Designing a minibinder against FA core complex associated protein 24

The surface this binder covers is a mostly helical stretch near the C-terminus of FA core complex associated protein 24 from Clupeocephala, where hydrophobic side chains lie among polar ones. The 72-residue binder meets it with its second and third helices and the loop between them. All structures and outcomes here are computed predictions, and none has been measured in an experiment.

Target sequence: MVMEGNVKPATLLHAAPPYGHILTHERWRRSTLAQTLKGSVKTIFEEELGVVDFYLSNKTCVLYVSESDLVAGNSYRRNIVRFRNANSGLQAIVIVEKTPLSEQYFSGLQKFVVLELGLTLLPVSTAPEAAQLIAQLVSECHIFLFVYNSILVHTQ

Starting binder: SKSAKEIAEEAIALEKEAEARIKALKAKKQSGEDKEKIEIYEAGLAGLQYLRKKGKPVLLNPLIEAVKQYMQ

Residues numbered above 100 belong to the target, and all others mentioned belong to the binder. Each design is made from and compared with the current lead, initially the starting binder.

Problem: What does Q69W+Y70Q do in the third helix?

Solution: It is predicted to impair binding, so the lead stays. Trp69 touches Thr155 just as glutamine does. Gln70 gains a hydrogen bond to the Ile151 backbone but loses tyrosine's contact with His154. That aromatic contact may be worth more than the new bond, though either replacement could be responsible.

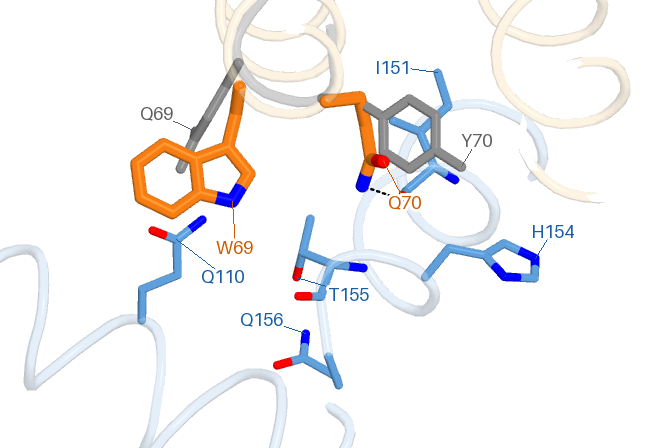
Y70Q and Q69W near target Ile151, His154 and Thr155, with old side chains gray, new ones orange and target residues blue. The close-ups each come from a single predicted structure, whose polar contacts are dashed; the discussion ignores those that don't recur across predictions.

Problem: How does L59N+L63K, also in the third helix, fare?

Solution: The pair is predicted to be strongly deleterious and is dropped. In the lead, Leu59 lies against Gln136, Leu137 and Phe144, and Leu63 against Val147 and Tyr148. The variant cannot be placed reliably on the target, plausibly because an amide and a charge suit this oily surface poorly.

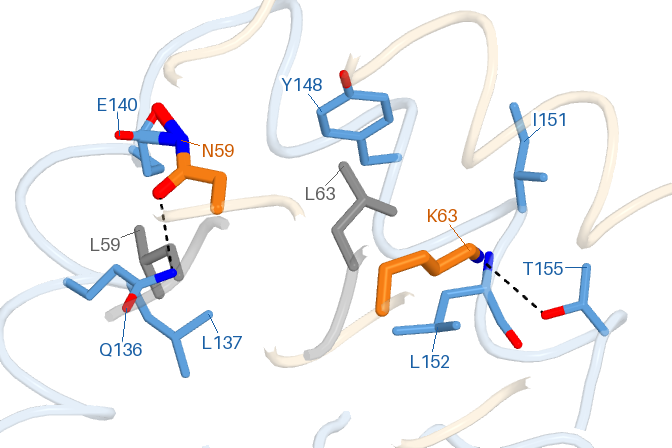
L59N and L63K with target Gln136, Leu137, Tyr148 and Ile151.

Problem: What follows from I40Y+L59Y, one tyrosine in each interface helix?

Solution: It is expected to hurt badly and is set aside. Ile40 normally rests against Ile151 and His154, and Leu59 against Leu137 and Phe144. No dependable arrangement emerges for the variant, so contacts cannot show whether either tyrosine's bulk or hydroxyl is at fault.

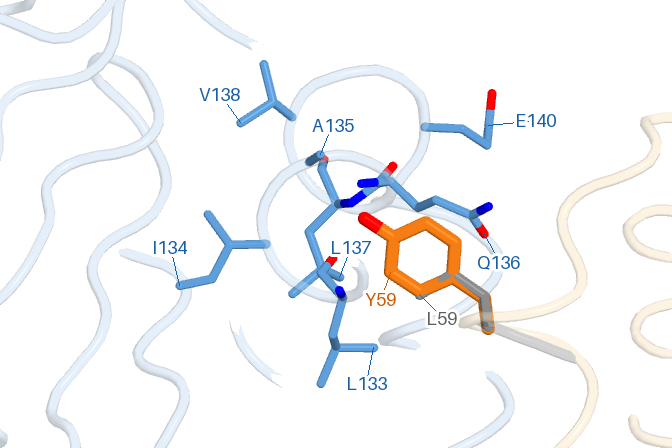
L59Y, laid onto the earlier design's pose, with target Leu133, Gln136 and Leu137.

Problem: What is the effect of A43L in the second helix?

Solution: It is predicted to improve binding and becomes the current lead. Alanine only grazes Val147, whereas leucine reaches both Phe146 and Val147. Covering more hydrophobic surface probably explains the gain, which comes despite the loss of Glu36's hydrogen bond to His154.

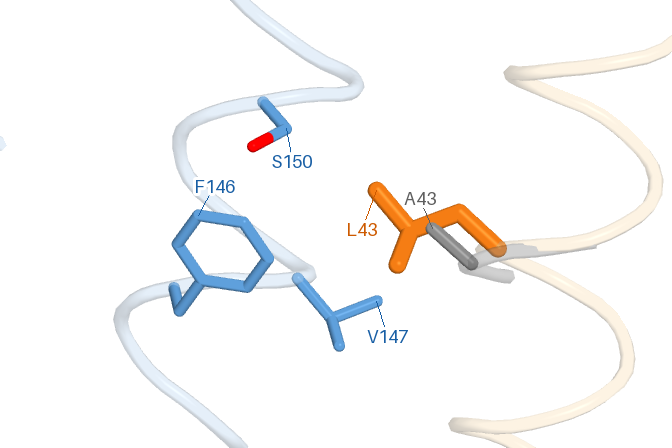
A43L beside target Phe146, Val147 and Ser150.

Problem: How does E36Q+P62H compare?

Solution: This design is predicted to be strongly beneficial, and both replacements are carried forward. Gln36 leans on His154 as glutamate does. His62, in the third helix, keeps proline's contacts with Leu122 and Phe144, adds Pro123 and Leu133, and hydrogen bonds to the Pro123 backbone. A ring that both fills space and satisfies a backbone group is the likelier source of the gain, although it is not tested alone.

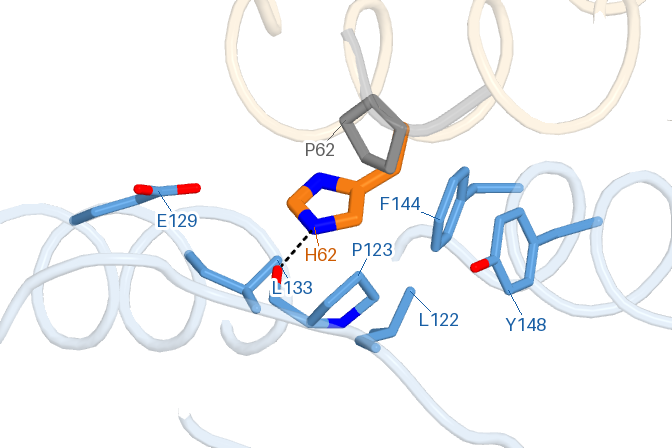
P62H with target Leu122, Pro123, Leu133 and Phe144.

Problem: What happens with Y50H+L51E, late in the second helix?

Solution: The pair is expected to help and joins the lead. Position 50 still touches Ile143 and position 51 still touches Phe144, so their own contacts do not explain the result. In the loop, Lys56 gains hydrogen bonds to the backbone of Gln136 and Glu140, which hints at an indirect effect.

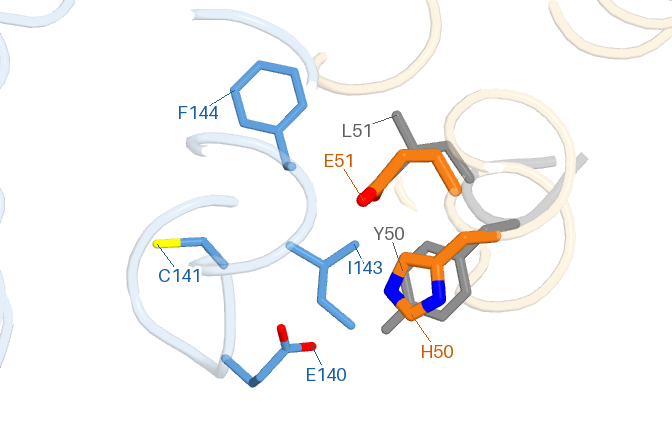
Y50H and L51E near target Glu140, Ile143 and Phe144.

Problem: What does E51T+L59S do?

Solution: It is predicted to impair binding severely, and the lead stands. Thr51 hardly reaches Phe144. Ser59 keeps the backbone hydrogen bond to Gln136 and adds another bond to that residue, but loses leucine's packing against Gln136 and Leu137. The extra bond apparently cannot make up for two shorter side chains.

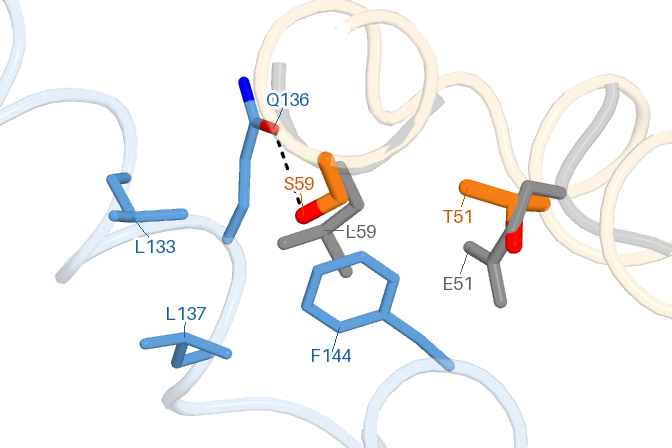
L59S and E51T with target Gln136, Leu137 and Phe144.

Problem: How does E51L+Q69L fare?

Solution: It is predicted to be neutral and is not adopted. Leu51 contacts Glu140 instead of Phe144, and Leu69 takes over glutamine's contact with Thr155. Lys56 loses its hydrogen bonds while His50 gains one to Glu140. Since leucine can return at little apparent cost, Glu51 alone cannot safely be credited with the earlier gain.

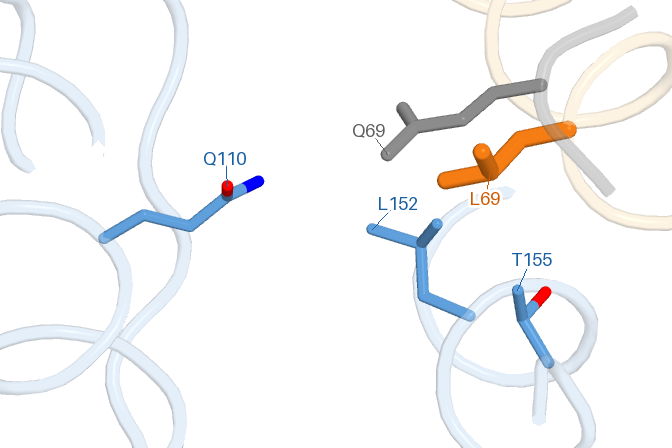
Q69L near target Gln110, Leu152 and Thr155.

Problem: What comes of P57D+L59F at the start of the third helix?

Solution: The expected effect is neutral, leaving the lead in place. Asp57, like proline, only brushes Gln136. Phe59 retains leucine's contacts and adds Leu133 and Cys141, but Lys56 and Val58 each lose a hydrogen bond to Gln136, perhaps cancelling any gain. A nonpolar ring seems to fit here.

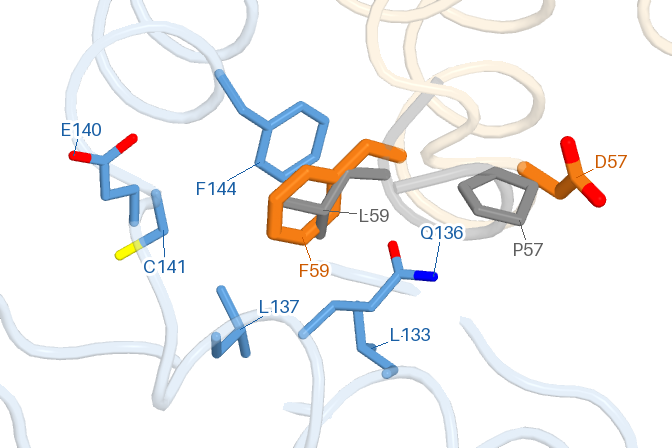
L59F and P57D with target Leu133, Gln136, Leu137, Cys141 and Phe144.

Problem: What if Q36E+H50Y restores two starting residues?

Solution: It is expected neither to help nor to hurt, so the lead is kept. Glu36 still touches His154, and Tyr50 adds a hydrogen bond to Glu140 while staying against Ile143. Both positions look flexible in their requirements, which supports His62 as the source of the earlier large gain.

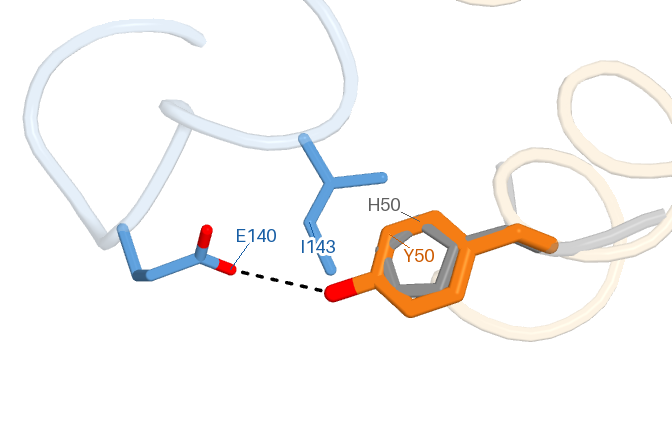
H50Y beside target Glu140 and Ile143.

Problem: What is the effect of K37R+Q69L?

Solution: The design is predicted to be neutral and goes no further. Neither lysine nor arginine at position 37, in the second helix, makes lasting contact with the target. Leu69 again simply replaces glutamine against Thr155, suggesting that this contact has little preference between the two.

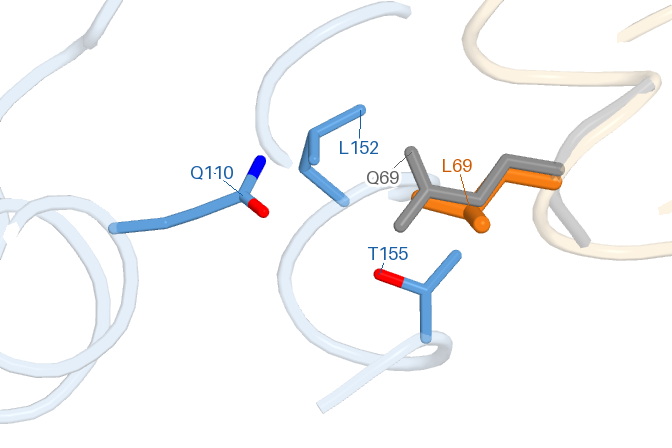
Q69L with target Gln110, Leu152 and Thr155.

Problem: How does L43V+L59I compare?

Solution: Predicted binding is about the same, and both leucines stay. Val43 holds Val147 but no longer reaches Phe146. Ile59 reproduces leucine's contacts, and Glu51 gains a hydrogen bond to the Phe144 backbone. These branched hydrophobic residues appear to be adequate substitutes.

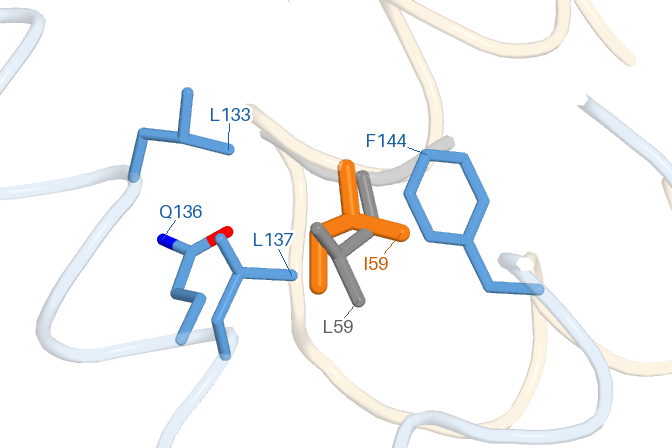
L59I among target Leu133, Gln136, Leu137 and Phe144.

Problem: What does Q36H+V67L do?

Solution: A neutral result is predicted, and the lead is unchanged. His36 meets His154 as glutamine does. In the third helix, Leu67 settles against Ile151, which valine only skims. Added hydrophobic contact evidently does not pay off everywhere.

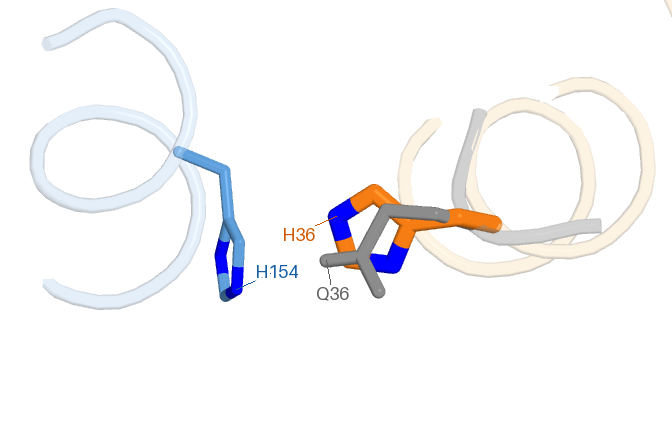
Q36H beside target His154.

Problem: What follows from L43V+E51K?

Solution: It is predicted to be strongly deleterious and is discarded. Val43 again gives up Phe146. Lys51 stays against Phe144 and forms a salt bridge with Glu140, while Lys56 loses its hydrogen bonds to the target backbone. Val43 is tolerated alongside Ile59, so suspicion falls on the charge reversal. The lost bonds are not a sufficient explanation, as they also vanish in the neutral E51L+Q69L design.

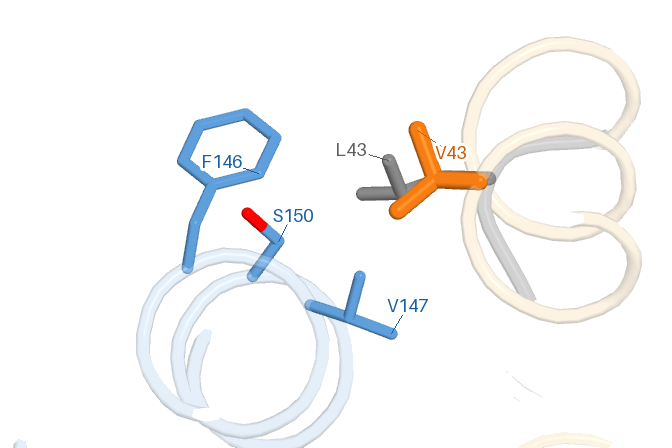
L43V near target Phe146, Val147 and Ser150.

Problem: How does H50W fare?

Solution: It is predicted to be neutral, and His50 remains. Tryptophan rests against Ile143 as histidine does, while Glu51 slips off Phe144. The larger ring finds no new partner, and this site seems to accept aromatic rings of several sizes.

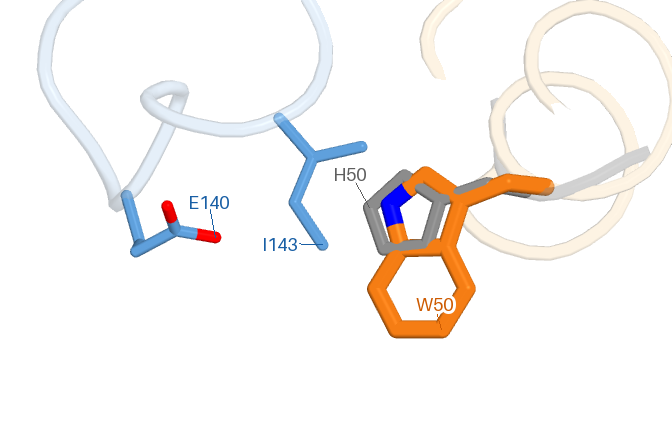
H50W beside target Glu140 and Ile143.

Problem: What happens with K56A in the loop?

Solution: Little change in binding is expected, so the lead is retained. Lysine hydrogen bonds to Ser139 and to the backbone of Gln136 and Glu140, whereas alanine scarcely reaches Gln136. Lys54 picks up a bond to the Glu140 backbone and may compensate. Polar bonds at the rim often add little, since water can satisfy the same groups.

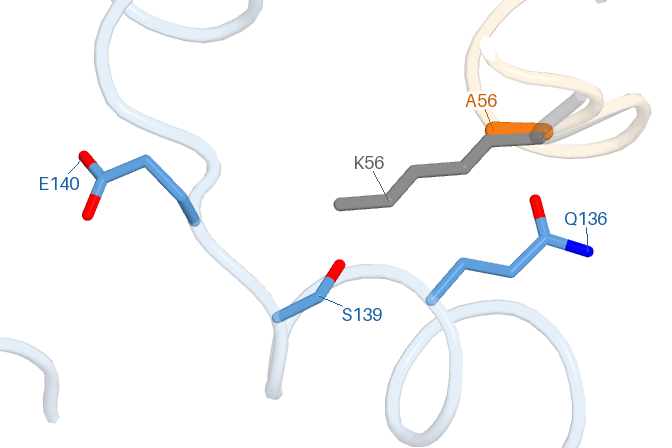
K56A with target Gln136, Ser139 and Glu140.

Problem: What is the effect of L59A?

Solution: This replacement is expected to hurt and is rejected. Alanine keeps the backbone hydrogen bond to Gln136 and the contact with Phe144, but loses the packing against Gln136 and Leu137. As a lone change, it shows that the side chain matters, probably by filling this hydrophobic site.

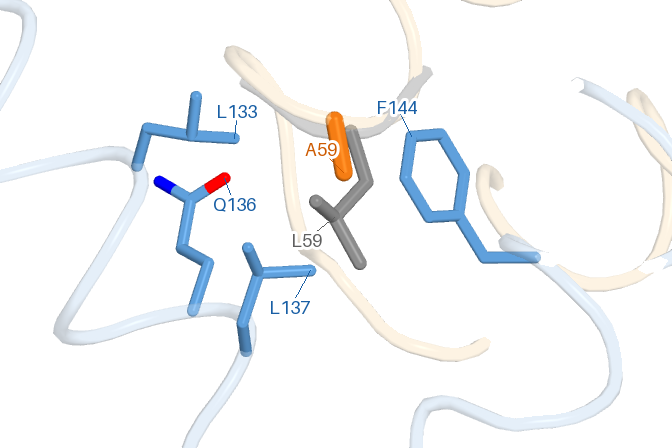
L59A with target Leu133, Gln136, Leu137 and Phe144.

The best design overall carries E36Q+A43L+Y50H+L51E+P62H. It is predicted to bind far better than the starting binder, with a confidently modelled interface.

Final binder: SKSAKEIAEEAIALEKEAEARIKALKAKKQSGEDKQKIEIYELGLAGLQHERKKGKPVLLNHLIEAVKQYMQ

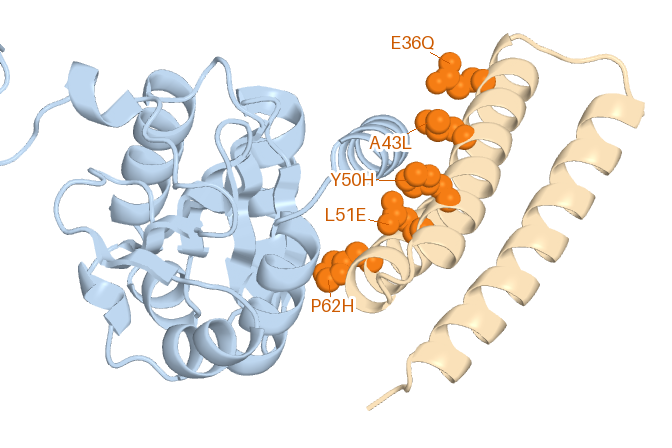
The final complex, with the target pale blue, the binder pale orange and side chains that differ from the start as orange spheres.

The predictions favor a binder that covers the target's hydrophobic patch with well-fitted nonpolar side chains. Position 59 needs a sizeable one against Leu137 and Phe144: leucine serves, as apparently do isoleucine and phenylalanine. Position 43 favors leucine over alanine against Phe146 and Val147, with valine a possible substitute. Histidine appears to suit position 62, where it bonds to the Pro123 backbone amid Leu122, Leu133 and Phe144. Ile40, Leu63 and Tyr70 are worth keeping, though each is changed only in a pair.

There is more freedom at the edges. Position 36 accepts glutamate, glutamine or histidine, position 50 several aromatic rings, position 56 lysine or alanine, and position 69 glutamine or leucine. The predictions argue against alanine at 59 and, on the evidence of paired replacements, against serine, asparagine or tyrosine there, and lysine at 51 or 63. They also warn against giving up hydrophobic packing for an extra hydrogen bond or salt bridge.